# Editing a minibinder against a prealbumin-like fold protein

The target is a prealbumin-like fold domain-containing protein from Eubacteriales.

Target sequence, possibly one domain of the protein: MKRIQKILITCLMIMICLSQPAYASKAKKGSLTTTYPCAGIEVQLYHVANEGKNSKFILEDRFSQYPIGLTNKTKDEWAGQAKALETYIHRDNVEADYTKQTDSSGKVSFEQLPRGLYLVTAKVHEEDGYIYTSMPYFITIPGKTVNGKRQYNVTTKA

Starting binder sequence: MKLSRLKEKVRSAIRRIGEDSYRTLTELLSLVATLIFMGEARRDAVELMKELEEAILKGKIPDPDKVKRFGDRLMRIIEEAEREE

Co-folded model of the target and the binder:
Amino acid sequence: MKRIQKILITCLMIMICLSQPAYASKAKKGSLTTTYPCAGIEVQLYHVANEGKNSKFILEDRFSQYPIGLTNKTKDEWAGQAKALETYIHRDNVEADYTKQTDSSGKVSFEQLPRGLYLVTAKVHEEDGYIYTSMPYFITIPGKTVNGKRQYNVTTKA
Amino acid sequence: MKLSRLKEKVRSAIRRIGEDSYRTLTELLSLVATLIFMGEARRDAVELMKELEEAILKGKIPDPDKVKRFGDRLMRIIEEAEREE
Repeated sequence: MKRIQKILITCLMIMICLSQPAYASKAKKGSLTTTYPCAGIEVQLYHVANEGKNSKFILEDRFSQYPIGLTNKTKDEWAGQAKALETYIHRDNVEADYTKQTDSSGKVSFEQLPRGLYLVTAKVHEEDGYIYTSMPYFITIPGKTVNGKRQYNVTTKA
Repeated sequence: MKLSRLKEKVRSAIRRIGEDSYRTLTELLSLVATLIFMGEARRDAVELMKELEEAILKGKIPDPDKVKRFGDRLMRIIEEAEREE
């Protein structure tokens, strides 16, 4: 039983690997690690836009009807747009692409993220009589350039 | 970002109420959230932000006069913040 099960699982994993197109272009993927004040905070990611030419973002269809702008924004204005988008997401019950909870150190990591613009949100969290709220924010995969290279492993603090 | 620039954006949003009150409502939410991010949460700004959120969550086309009152209130908050700096 256990030996046969191991063989079947191994064969399945091999078959999955072999199903990939041999000539397909490999898109580099990234990660986001973010820190919140405590454990058990539910964090959501939304893939909001693709990066086009000249760092122009093109909203995915499910977001394209919202009256938000993604050009010529300061850091503070990006935060404002993030709040506006979060509000529409809540109004329309838009499903997150990824959802995880923070660990015992208040950290959460999302792996294998396709390139693009992401909105990061966190649910209101209540613990020991305190209410924790966090403003939403945008990040990109890949992120900022460091030493001439764009960073695919992005770290933020909420 | 300077508070004077934020003030200009609020004025511009108010001027456009006649074109699209719902877009203006969204712009005001974004602008008050911008103000909050520029500094620690002021109580008056946080209260306005919550009211703007509630207005969007209702999903109704907003009364233009109500949207203008939101805009005027945001202008006063920014002007008070300028005096405190």

All structures here are modelled, and every effect on binding is predicted from them rather than measured.

## Trial 1: Asn30 and Trp37

What happens with asparagine in place of Ser30 and tryptophan in place of Phe37, both in the binder's second helix?

Predicted affinity decreases sharply, and the starting design remains the baseline. Ser30 hydrogen-bonds to the backbone of target Gly80 and Gln81 and to the Gln81 side chain; of these bonds, asparagine keeps only the one to the Gln81 backbone. Phe37 rests against target Lys75, Asp76 and Ala79, whereas tryptophan touches only Ala79. Either loss could be responsible.

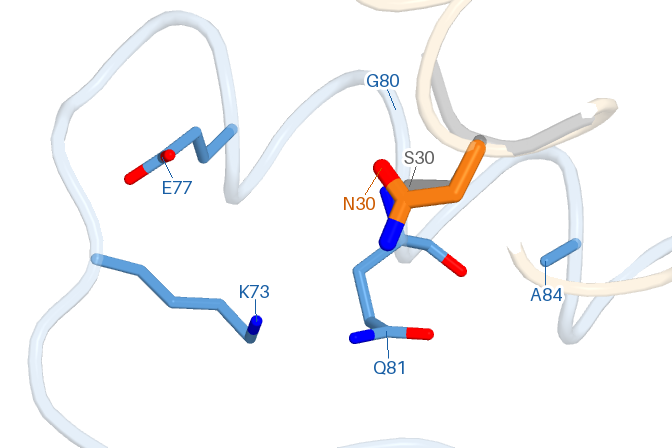
Asparagine (orange) in place of Ser30 (gray), with target residues including Gly80 and Gln81 in blue. In every panel, a dashed line is a polar contact in that particular model; the discussion ignores those that don't recur across predictions.

## Trial 2: Phe1 and Ile26

How does the binder fare with phenylalanine in place of Met1, at its N-terminus, and isoleucine in place of Thr26, in helix 2?

It comes out far behind in the prediction, so neither edit stays. Position 1 loses contact with target Glu77. Isoleucine still meets target Pro67 and Tyr88 but lacks the hydroxyl that bonds threonine to Tyr88. Binder Tyr22 and Ile56 also lose touch with Tyr88, suggesting a wider disturbance.

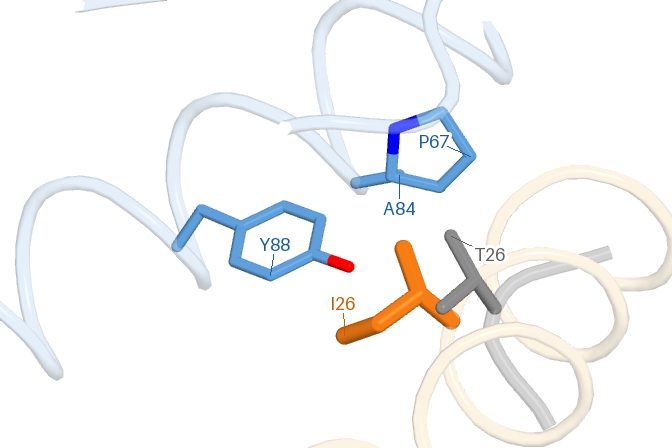
Isoleucine in place of Thr26, with target Pro67, Ala84 and Tyr88.

## Trial 3: Gln85

What does glutamine in place of Glu85 do at the binder's C-terminus?

Predicted affinity is about the same, and the baseline stands. Neither side chain has a lasting contact with the target, which probably explains why removing the charge matters little.

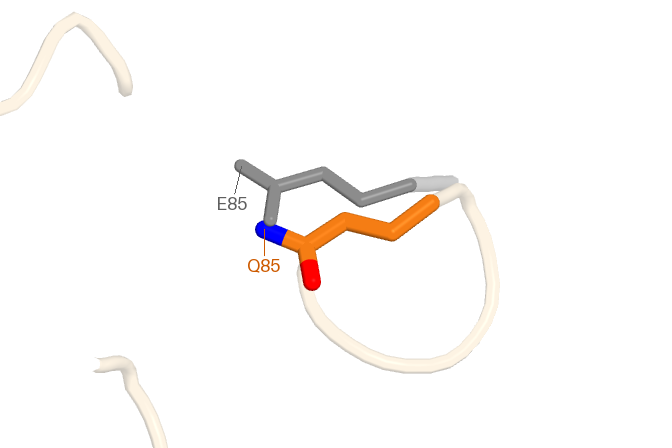
Glutamine in place of Glu85, with no target residue near enough to show.

## Trial 4: Ser33 and Asp53

What follows from serine in place of Ala33, in binder helix 2, and aspartate in place of Glu53, in helix 3?

The pair is predicted to weaken binding and is dropped. Serine touches target Lys83 as alanine does. The shorter aspartate keeps the salt bridge to Lys83 and adds a hydrogen bond to target Thr87, but neither it nor binder Met49 now lies snugly against the lysine. Looser packing there may be the cost.

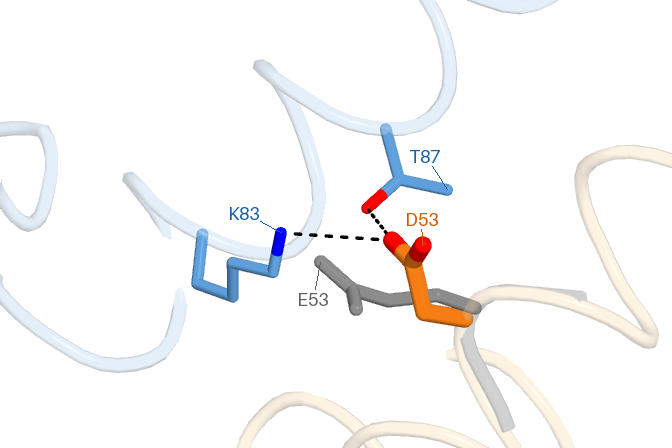
Aspartate in place of Glu53, with target Lys83 and Thr87.

## Trial 5: Asp33 and Ala57

How does the binder respond to aspartate in place of Ala33, in helix 2, and alanine in place of Leu57, in helix 3?

Predicted affinity decreases greatly, and both edits are discarded. In the baseline, Ala33 sits against target Lys83, and Leu57 against target Thr87, His90 and Arg91. The variant cannot be placed reliably on the target, so its contacts offer no explanation. Burying a charge and losing leucine's nonpolar surface are both possible causes.

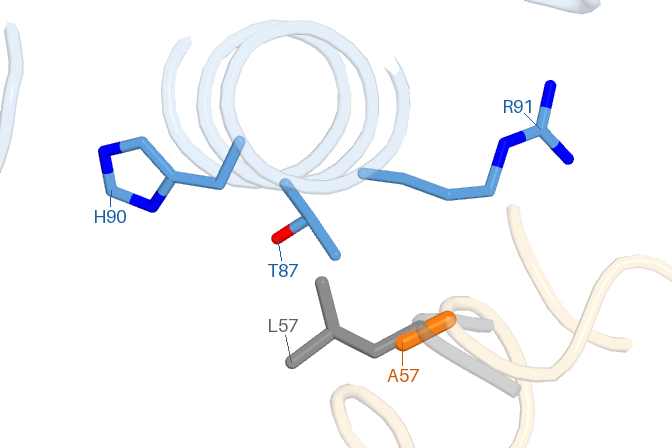
Alanine in place of Leu57, overlaid on the baseline's pose, with target Thr87, His90 and Arg91.

## Trial 6: Asn59

What comes of asparagine in place of Gly59, in a binder loop?

The variant comes out roughly level in the prediction and is not adopted. Glycine only grazes target Arg91, while asparagine leans against it and forms a hydrogen bond. The new bond may merely replace bonds to water.

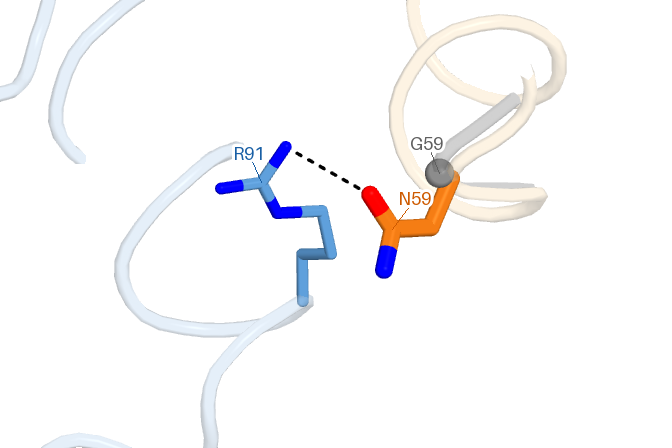
Asparagine in place of Gly59, with target Arg91.

## Trial 7: His29 and Thr30

What if binder helix 2 carries histidine in place of Leu29 and threonine in place of Ser30?

These edits are predicted to weaken binding greatly, so the baseline holds. Position 29 shifts from target Thr87 to Lys83 and Ala84. Threonine touches target Gln81 but, despite its hydroxyl, makes none of serine's hydrogen bonds. Binder Thr26 also loses its bond to target Tyr88, and new packing elsewhere apparently fails to compensate.

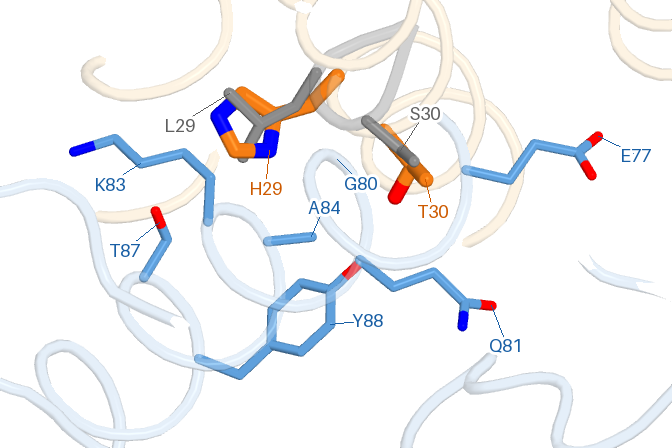
Histidine in place of Leu29 and threonine in place of Ser30, with target residues including Gln81, Lys83 and Thr87.

## Trial 8: Trp22 and His30

Where do tryptophan in place of Tyr22 and histidine in place of Ser30, both in helix 2, leave the binder?

It falls far behind in the prediction, and neither edit is kept. Tyr22 lies against target Tyr88 and hydrogen-bonds to Arg91, whereas tryptophan only brushes them. Histidine contacts target Gly80 and Gln81 but trades serine's hydrogen bonds for one to the Glu77 backbone. Either site could account for the result.

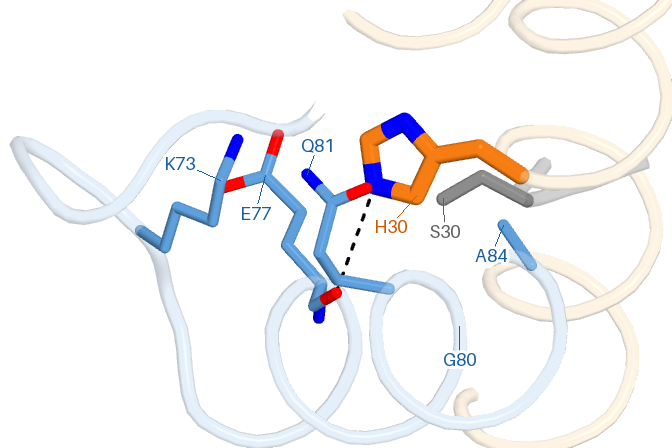
Histidine in place of Ser30, with target residues including Glu77, Gly80 and Gln81.

## Trial 9: Asn5 and Phe30

What is the effect of asparagine in place of Arg5, in binder helix 1, with phenylalanine in place of Ser30?

Predicted affinity decreases, leaving the baseline unchanged. The neutral asparagine gives up arginine's salt bridge to target Glu77. Phenylalanine covers target Glu77, Gly80 and Gln81, but its ring cannot supply serine's hydrogen bonds. The added packing seems not to repay the polar contacts lost.

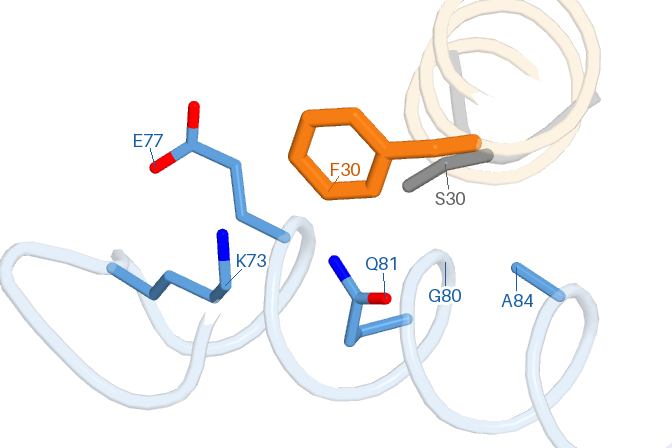
Phenylalanine in place of Ser30, with target residues including Glu77, Gly80 and Gln81.

## Trial 10: Ala37 and Glu49

How does the binder fare with alanine in place of Phe37, in helix 2, and glutamate in place of Met49, in helix 3?

It comes out ahead in the prediction and becomes the baseline. Alanine keeps the contact with target Asp76 but no longer reaches Lys75 or Ala79. Glutamate touches target Lys83, as methionine does. Its negative charge may suit that lysine, although no salt bridge appears. The contacts do not clearly explain the gain, and neither edit can be credited alone.

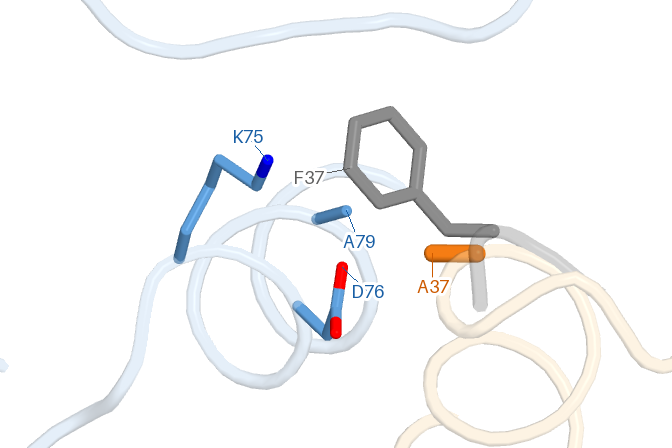
Alanine in place of Phe37, with target Lys75, Asp76 and Ala79.

## Trial 11: Tyr30

What does tyrosine in place of Ser30 do as the binder's only edit?

It is predicted to weaken binding greatly, so serine stays. Tyrosine spreads over target Glu77, Gly80 and Gln81 and hydrogen-bonds to Lys73, but the bonds to Gly80 and Gln81 disappear. This trial isolates position 30 and suggests that a small hydroxyl side chain, bonded close to the target helix, is worth more than broad contact.

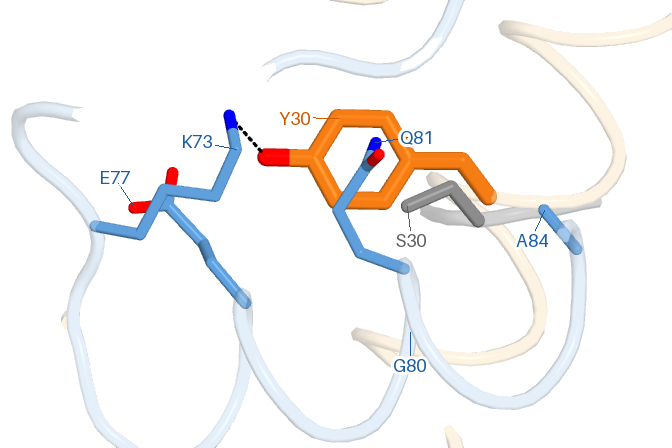
Tyrosine in place of Ser30, with target residues including Lys73, Gly80 and Gln81.

## Trial 12: His1 and Met30

What happens when the binder has histidine in place of Met1 and methionine in place of Ser30?

Predicted affinity decreases, and the pair is set aside. Met1 touches target Thr74 and Glu77 in this baseline, while histidine finds no stable partner. Met30 reaches target Ile68, Gly80, Gln81 and Ala84 without serine's hydrogen bonds. Those missing bonds are again a plausible cause, though position 1 may contribute.

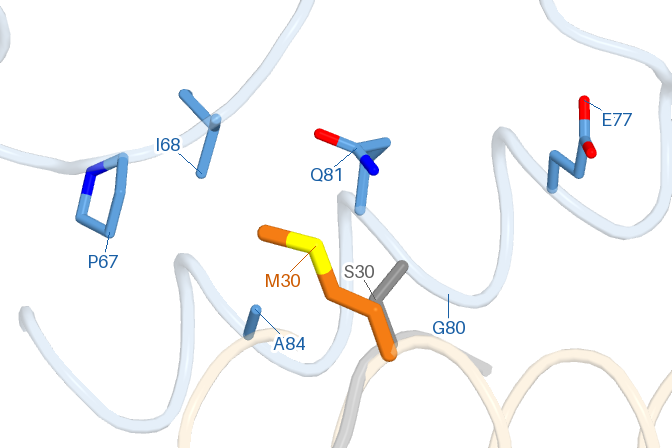
Methionine in place of Ser30, with target residues including Ile68, Gly80, Gln81 and Ala84.

## Trial 13: Arg9 and Phe56

What results from arginine in place of Lys9, in binder helix 1, and phenylalanine in place of Ile56, in helix 3?

The variant comes out behind in the prediction and is dropped. Arginine preserves the salt bridge to target Glu77. Phenylalanine keeps isoleucine's contacts with target Thr87 and Tyr88 and adds Arg91. However, binder Tyr22 loses its hydrogen bond to Arg91 and its contact with Tyr88, so the ring may crowd this patch.

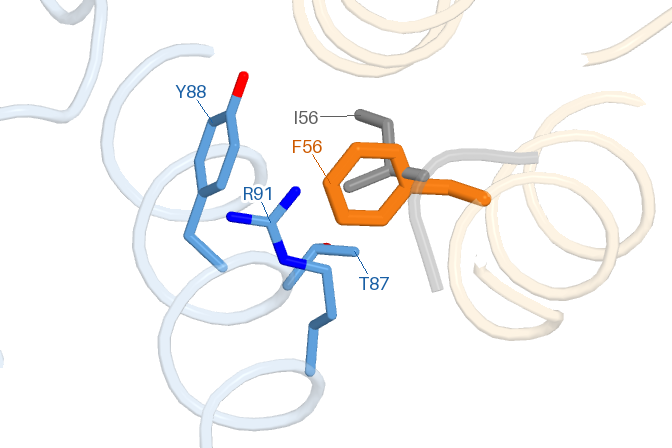
Phenylalanine in place of Ile56, with target Thr87, Tyr88 and Arg91.

## Trial 14: Glu4

How does glutamate in place of Ser4, in helix 1, affect the binder?

Predicted affinity hardly moves, and serine is retained. Neither residue engages the target steadily. Nearby, binder Arg5 gains a salt bridge to target Glu77 and a hydrogen bond to the Asn72 backbone, while binder Met1 leaves Glu77. These shifts may offset each other.

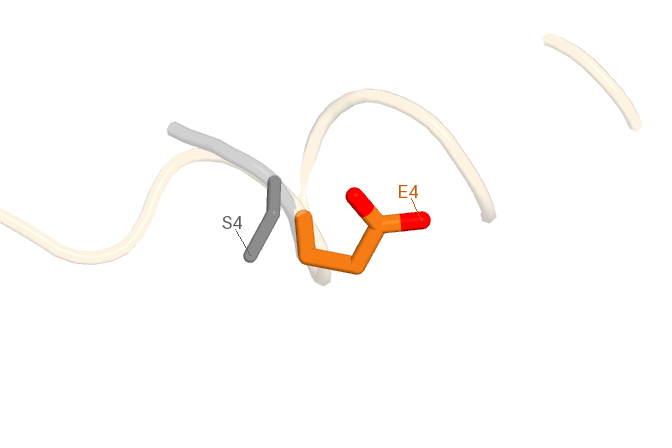
Glutamate in place of Ser4, with no target residue near enough to show.

## Trial 15: Arg36

What comes of arginine in place of Ile36, in binder helix 2?

The edit is predicted to strengthen binding and joins the baseline. Isoleucine has no lasting target contact, whereas the longer arginine reaches Met135 in a target loop. That packing appears to outweigh any repulsion from target Lys83, whose positive charge lies close by.

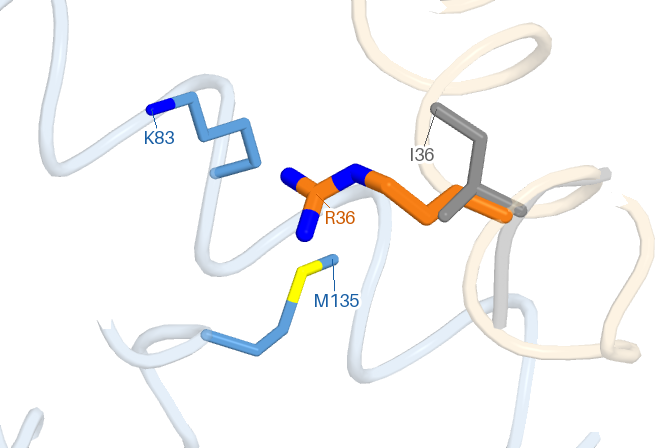
Arginine in place of Ile36, with target Lys83 and Met135.

## Trial 16: His36

What about histidine in place of Arg36 at the same binder position?

Predicted affinity decreases, so arginine stays. Histidine removes the like-charge pairing with target Lys83 but also loses the contact with Met135. Like isoleucine, it seems too short to span the gap.

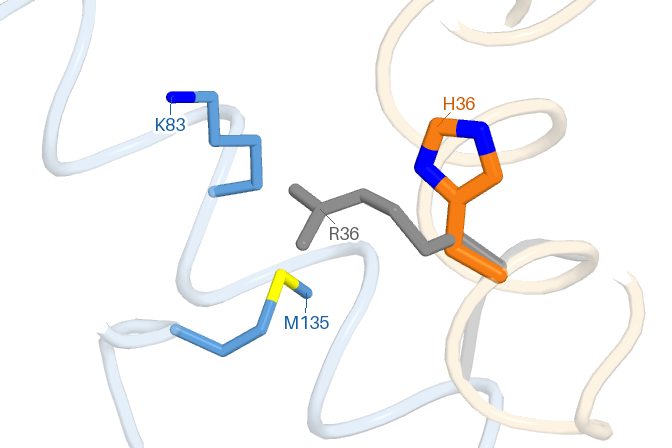
Histidine in place of Arg36, with target Lys83 and Met135.

## Trial 17: Val23

Where does valine in place of Arg23, in helix 2, leave the binder?

It comes out about even in the prediction, and the baseline stands. Arginine rests on target Pro67, which valine scarcely reaches, so this contact probably contributes little.

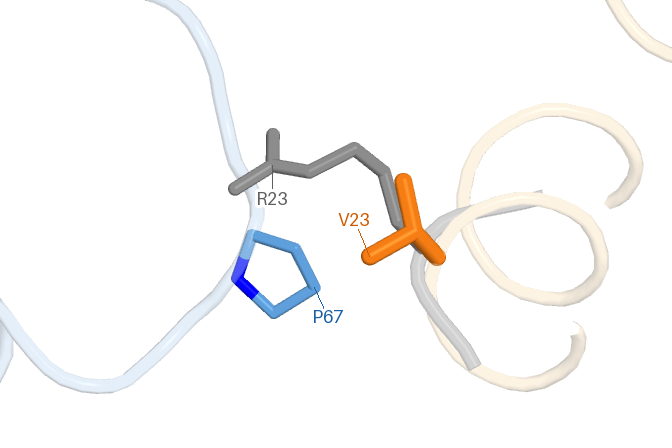
Valine in place of Arg23, with target Pro67.

## Trial 18: Asn9 and His34

What follows from asparagine in place of Lys9, in binder helix 1, and histidine in place of Thr34, in helix 2?

Predicted affinity decreases steeply, and neither edit is kept. Lys9 forms a salt bridge with target Glu77, while Thr34 touches Asp76 and Glu77 and hydrogen-bonds to the Asp76 backbone. Neither replacement holds a target contact. Binder Ser30 also loses its bonds to target Gln81, suggesting that the binder has shifted.

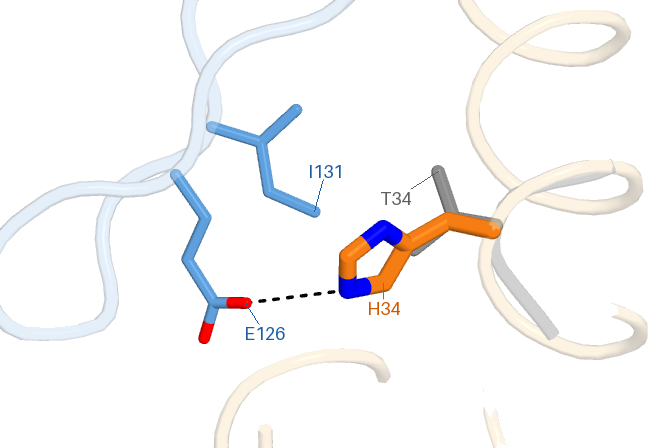
Histidine in place of Thr34, with the baseline binder overlaid on the new pose and target Glu126 and Ile131 shown.

## The resulting design and what the target wants

The best design carries alanine in place of Phe37, glutamate in place of Met49 and arginine in place of Ile36. It comes out far ahead of the start in the prediction.

Final binder sequence: MKLSRLKEKVRSAIRRIGEDSYRTLTELLSLVATLRAMGEARRDAVELEKELEEAILKGKIPDPDKVKRFGDRLMRIIEEAEREE

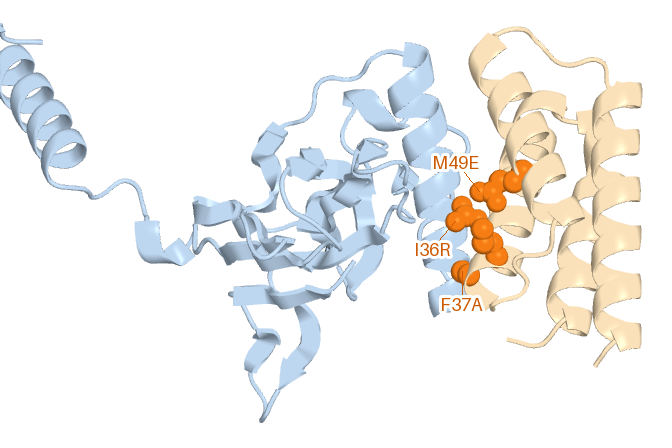
The final complex, with the target pale blue, the binder pale orange and the edited Arg36, Ala37 and Glu49 as orange spheres.

The predictions favor a binder whose second helix offers well-placed hydroxyls: Ser30 to target Gly80 and Gln81, Thr34 to Asp76, Thr26 to Tyr88, and Tyr22 to Arg91. The case for Ser30 is strongest, since every variant replacing it falls behind, including a single edit. The other three are changed only in paired edits.

Around this core, the favored design sets positive Arg5 and Lys9 beside target Glu77, small Ala33 and acidic Glu53 against target Lys83, and aliphatic Leu29, Ile56 and Leu57 around target Thr87. Binder position 36 does best with the long arginine, which reaches target Met135. Binder Ala37 and Glu49 are favored as a pair, although Glu49 has no steady target contact in the final model.

The predictions argue against enlarging binder position 30 and, more tentatively, against adding bulk at 34 or 56 or shortening 53 or 57. Above all, they favor keeping the existing hydrogen bonds over trading them for more contact surface.